Client: My target is a DUF1905 domain-containing protein from Cellulomonas, possibly just one domain of it: MRYSTTILATGGTTTGIPVPEEVLTALGAGGRPKVVVTIGTFVYRTSVGHRGGLALLPLSAERRAASGLAAGDDIEVELELDGPI

The starting binder is a nanobody: QVQLVESGGGLVQAGGSLRLSCAASGFTYSPSAMYWYRQAPGKEREWVAAIILSLGYTRYADSVKGRFTISRDNAKNTVYLQMNSLKPEDTAVYYCNVLAREGRDLYGDYWGQGTQVTVSA

This is the structural model for those sequences.
Amino acid sequence: MRYSTTILATGGTTTGIPVPEEVLTALGAGGRPKVVVTIGTFVYRTSVGHRGGLALLPLSAERRAASGLAAGDDIEVELELDGPI
Amino acid sequence: QVQLVESGGGLVQAGGSLRLSCAASGFTYSPSAMYWYRQAPGKEREWVAAIILSLGYTRYADSVKGRFTISRDNAKNTVYLQMNSLKPEDTAVYYCNVLAREGRDLYGDYWGQGTQVTVSA
């Protein structure tokens, strides 16, 4: 799944990347799937979290430092389910 | 210096409408998202609606879907909550909330003072 969004501040040193309801539905793995997140050349694994009615991919301060990403950045995200077969 | 000012609350009969406003100022960077919460007496604060300002993406609590609409005026840095078909159970103090970047590595959690909404039977 590929979509455009913006990075949101989630308080203190944390941020989150929104996952629209249509994208979450298209993944087909419930409200809190484990996913592989790709933003340009930056890739990481996380579970989808929720805050203020929004589904969000956590993006830690460490990952922001490594990638140069920041709250307010407009990004294109590629999501894939992260699971064993 | 960072301020959120809610307005538009008041007393209204069941079935009526109100429009709340939340004006945001004092940020170095524009807020990326804004939220409405409410708190009735003796209850915990509950989420009502969210908007991602740059995208116009909106979400609503199930209890208000189809009755409430969140919208934005980015030129005024203001978010609105249009509340239609109001019910006594909508009675609460309504708060706006923003989680916003203030600098490259500093993020703030900001709340307004709240505006009272009272819906009489």

Where do they meet?

Consultant: At target strand residues such as L8, A9 and L54, the T10 to T14 loop, the G52 and G53 turn, and helix residues E21 and R64. Numbering runs sequentially along each chain, without an antibody scheme. All structures and binding verdicts here come from computation, not experiment.

Client: The first candidate is A50F, in CDR2. How does it fare?

Consultant: It is a poorer predicted binder than the start. Binder A50 rests against target L54, and with phenylalanine there is no reliable placement of the nanobody. The ring is probably too bulky, so the start remains the working design.

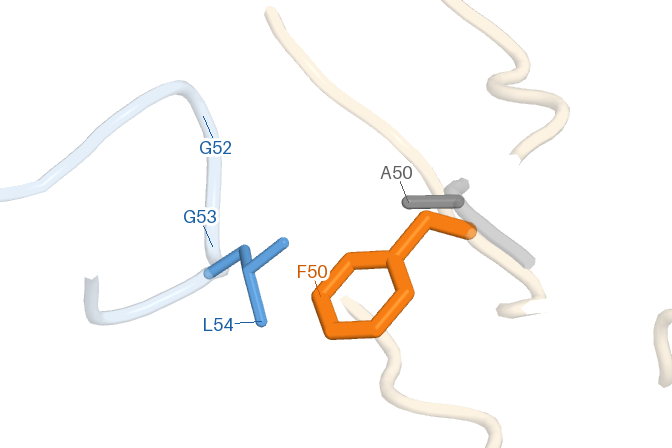
A50F near target G52, G53 and L54, with the old side chain gray, the new one orange and target residues blue. These views use one predicted model apiece and draw its polar contacts as dashes; only those that persist from model to model count as bonds in the text.

Client: What about Y35G/I52V, in CDR1 and CDR2?

Consultant: That candidate is predicted to bind far more weakly. Binder Y35 covers target G52 and L54, while I52 lies against target L8, P18 and L54. Both mutations trim away nonpolar surface, which may explain why no convincing complex emerges. Neither is kept.

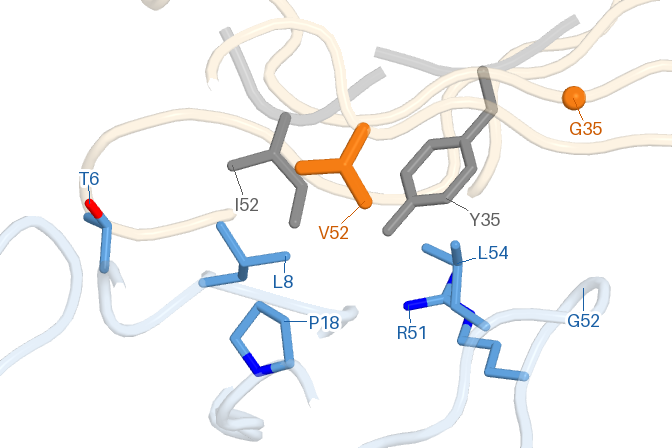
Y35G/I52V beside target L8, P18, G52 and L54.

Client: And P31V, in CDR1?

Consultant: Predicted binding is essentially unchanged. Neither proline nor valine makes lasting contact with the target, so the working design keeps P31.

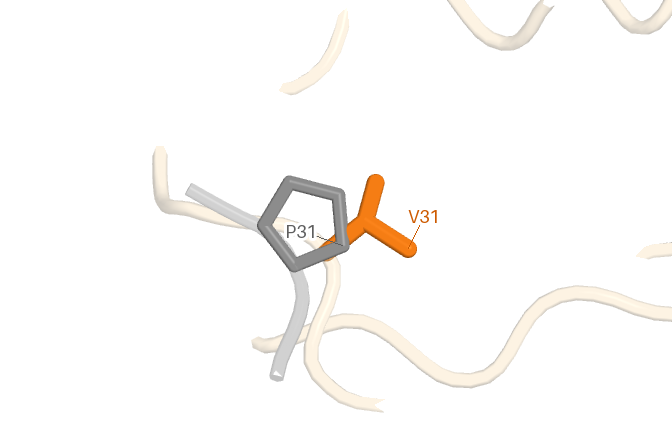
P31V, with no target residue close enough to be drawn.

Client: What does S32E/R59Q do?

Consultant: It is a better predicted binder and becomes the working design. Binder S32 only grazes target I7, L8 and A9. The longer glutamate lies against L8, A71 and G72 and hydrogen-bonds to the backbone of A9 and G72.

In CDR2, Q59 trades arginine's salt bridge with target E21 for a hydrogen bond, keeps touching L54 and loses a bond to the G53 backbone. Glutamate's reach is a plausible source of the gain, but the two mutations are not separated.

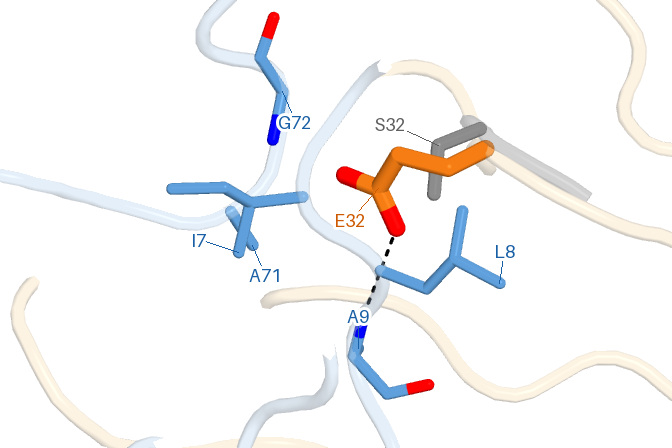
S32E among target I7, L8, A9, A71 and G72.

Client: How does Y57S compare?

Consultant: The predicted effect is strongly negative. Binder Y57, in CDR2, leans on target P20 and L54 and hydrogen-bonds to the E21 backbone. Serine keeps none of this, presumably because it is too short. Binder S54 gains a bond to target T6, but binder A33 leaves target L8. The tyrosine stays.

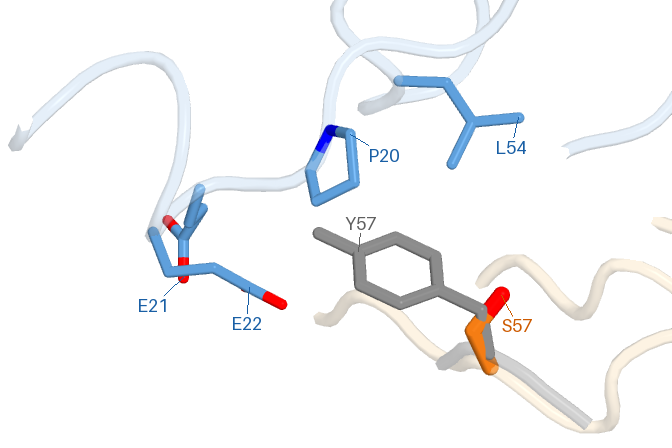
Y57S near target P20, E21, E22 and L54.

Client: Suppose the candidate is E32S/I52L/Y107F?

Consultant: It is far inferior by the score and is dropped. The mutations undo glutamate's reach, reshape the side chain facing target L8, P18 and L54, and remove the hydroxyl from Y107, which lies in CDR3 along the target's G11 to T15 stretch. With no trustworthy complex to inspect, the blame cannot be divided.

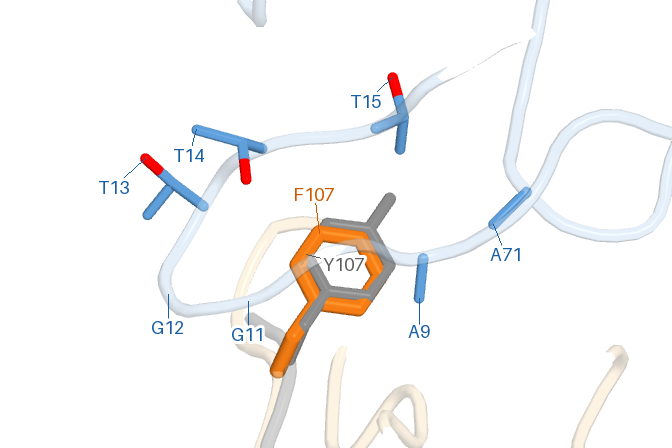
Y107F beside target A9, G11 to T15, and A71.

Client: What happens with Y35W/Y57L?

Consultant: Predicted binding is much weaker, so both tyrosines remain. Binder W35 keeps target G52 and L54, adds R51 and bonds to the G52 backbone, but L57 loses its hold on the target. Hydrogen bonds from binder E32 to target G72 and binder Q59 to target E21 also disappear. As with serine, losing Y57 is a likely cause, though tryptophan may contribute.

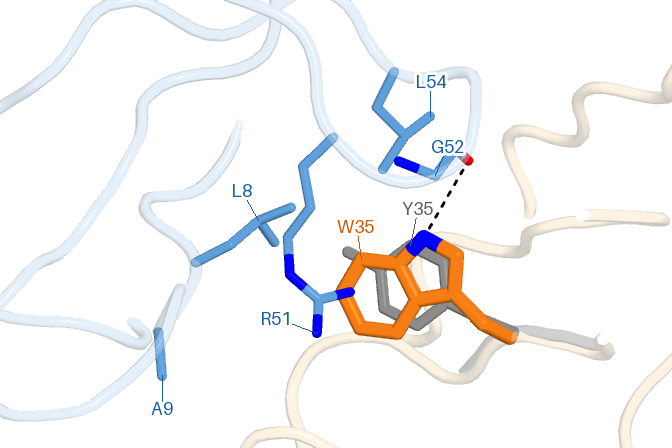
Y35W near target L8, A9, R51, G52 and L54.

Client: Next is L55F, in CDR2.

Consultant: This one is a poorer predicted binder and is set aside. Binder L55 touches target T5, and phenylalanine reaches S4 as well, yet binder E32 loses its bond to the target's G72 backbone. A large greasy ring may gain little from these small polar residues while unsettling a contact elsewhere.

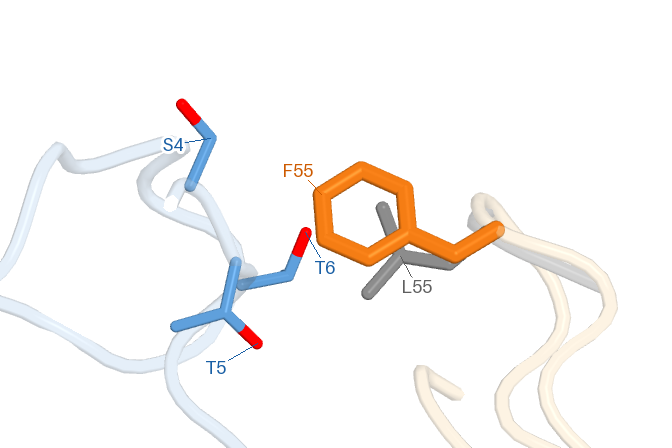
L55F against target S4, T5 and T6.

Client: And Y57R/Y107W/D109L?

Consultant: The predicted effect is sharply negative, and none is retained. Binder Y57 gives up its ring, Y107 grows bulkier beside the target's glycine-rich loop, and D109, which only brushes target R51, loses its charge. The nanobody has no dependable placement, so the individual effects are unclear.

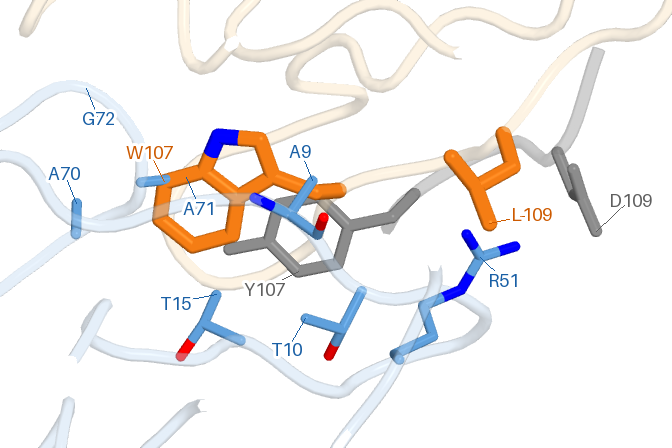
Y107W and D109L, laid onto the earlier design's pose, near target A9, T10, T15, R51 and A71.

Client: Where does Y35S/D105Q land?

Consultant: Far below the working design by the score, so it is discarded. Serine gives up binder Y35's contacts with target G52 and L54, and neutral glutamine ends the salt bridge from D105, in CDR3, to target R64. Binder E32 also slips off target L8 and G72. Either mutation could be responsible.

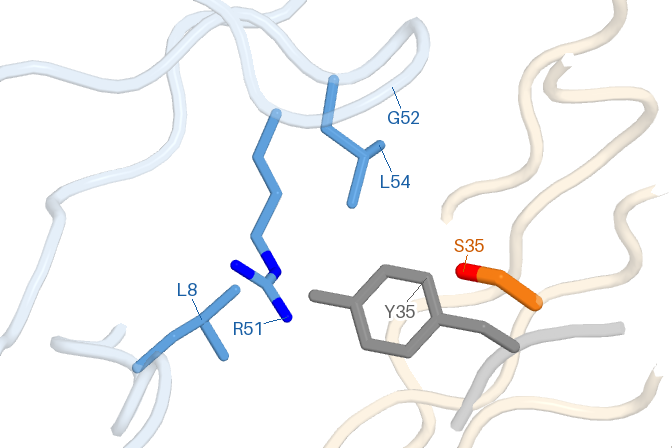
Y35S near target L8, R51, G52 and L54.

Client: What about Q59H?

Consultant: It is a much poorer predicted binder. Histidine still touches target L54 but lacks glutamine's hydrogen bond to target E21. Arginine also reaches E21, which suggests that binder position 59 needs a long, flexible donor. Q59 stays.

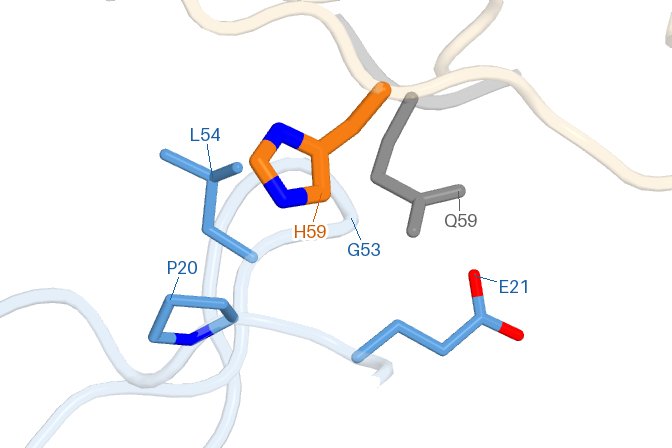
Q59H beside target P20, E21, G53 and L54.

Client: And L99V, in CDR3?

Consultant: It is predicted to bind more tightly and becomes the working design. Valine keeps leucine's contacts with target A9 and T10 and drops the one with R51. A compact side chain may fit this loop more comfortably, though the contacts alone do not explain the gain.

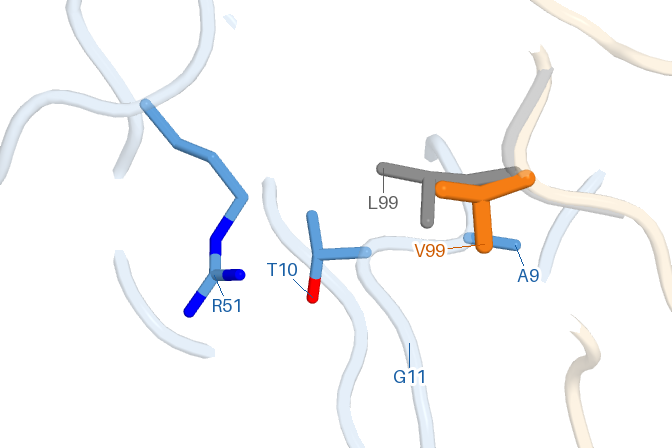
L99V near target A9, T10, G11 and R51.

Client: How does Y57R/Y107L do?

Consultant: It is inferior by the score and is not kept. Binder R57 merely skims target L54, and L107 loses tyrosine's broad contact with the G11 to T15 stretch. The nanobody shifts, picking up contacts at target A9 and R51, while binder E32 leaves target A71 and G72. The two rings probably help fix its orientation.

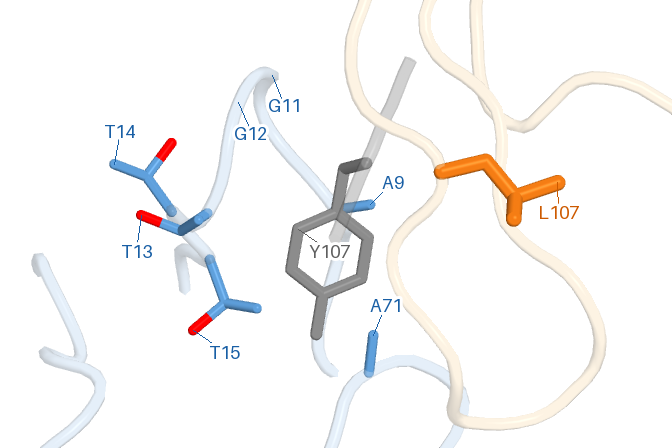
Y107L beside target A9, G11 to T15, and A71.

Client: What about Y107H?

Consultant: The predicted effect is positive, making this the working design. Histidine gives up target T15 and A71 but stays against A9 and G11 to T14, keeping the backbone-to-backbone bond with G12. It adds hydrogen bonds to the G11 and T14 backbone, so a smaller, polar ring seems to suit this exposed main chain. Binder V99 also reaches target G11, and binder R101 touches target A71 and bonds to its backbone.

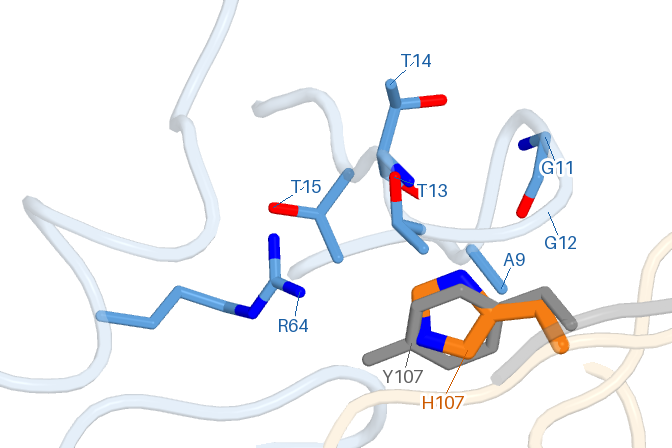
Y107H among target A9, G11 to T15, and R64.

Client: What comes of S54G/L106E?

Consultant: The two designs are about level by the score, so the working design stands. Glycine removes binder S54's faint contact with target T6, which binder E32 now touches. In CDR3, position 106 only grazes target G12 with either side chain.

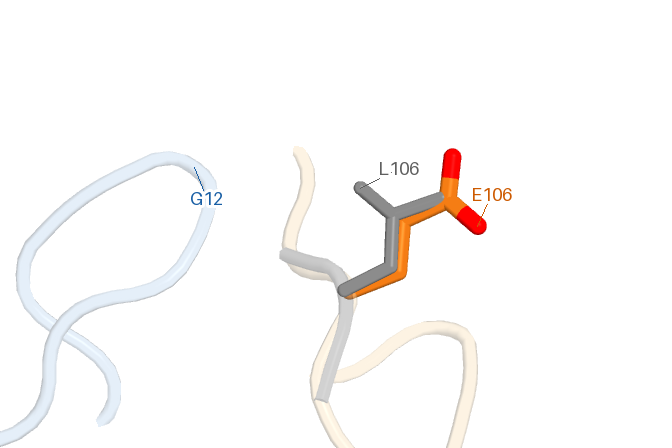
L106E next to target G12.

Client: And A50V/L55D/L106E?

Consultant: That candidate is predicted to bind more tightly, and all three mutations are carried forward. Binder V50 still meets target L54, perhaps filling space that phenylalanine would overcrowd. D55 lets go of target T5, and E106 remains marginal. Target T6 gains contact with binder E32 and a hydrogen bond from binder S54. Meanwhile, binder Y35 and Q59 leave target L54, and binder R101 loses its bond to target A71. No single mutation can take the credit.

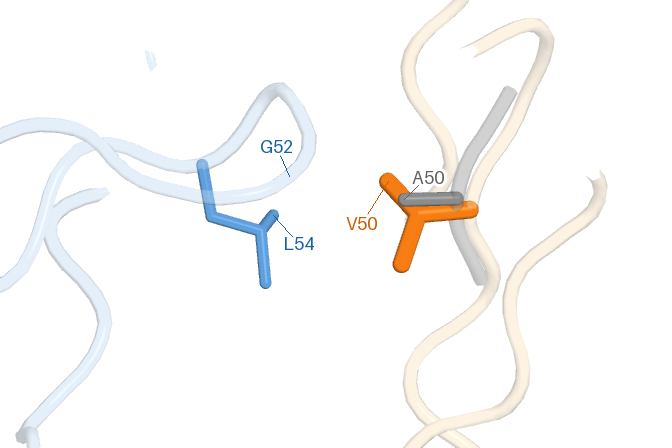
A50V beside target G52 and L54.

Client: Which design is best overall?

Consultant: That last one, a far better predicted binder than the start, with a confidently modelled interface. It carries S32E/A50V/L55D/R59Q/L99V/L106E/Y107H: QVQLVESGGGLVQAGGSLRLSCAASGFTYSPEAMYWYRQAPGKEREWVAVIILSDGYTQYADSVKGRFTISRDNAKNTVYLQMNSLKPEDTAVYYCNVVAREGRDEHGDYWGQGTQVTVSA

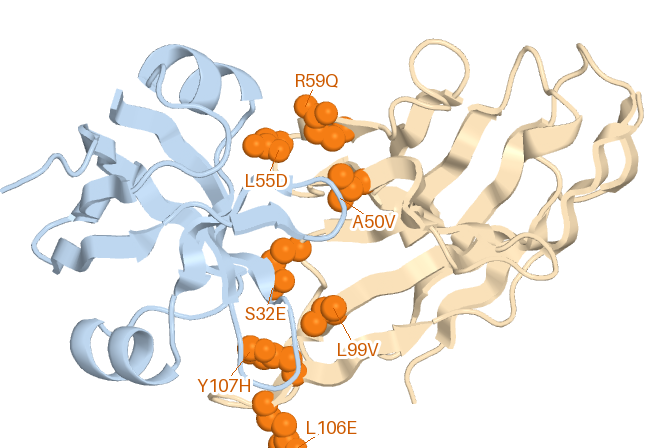
The whole final complex, with the target pale blue, the binder pale orange and side chains that differ from the start as orange spheres.

Client: So what does this target want from a binder?

Consultant: The predictions favor a nonpolar cover over target P18, P20 and L54, supplied by binder I52, Y57 and a modest side chain such as valine at 50. Binder Y35 and framework W47 lay aromatic rings against the target's G52 and G53 turn.

Around these, they favor well-placed polar groups: binder E32 for the backbone of target A9 and G72, H107 for that of G11 and T14, Q59 for target E21, and D105 for target R64. Compact V99 suits target A9 and T10. Support is clearest at binder positions 57, 59, 99 and 107, where mutations appear singly.

They disfavor phenylalanine at binder 50 or 55, histidine at 59 and serine at 57. Every candidate replacing Y35 or I52 also fares worse, though always with other mutations. Extra contacts alone do not ensure better predicted binding; shape and hydrogen-bond placement appear to matter more.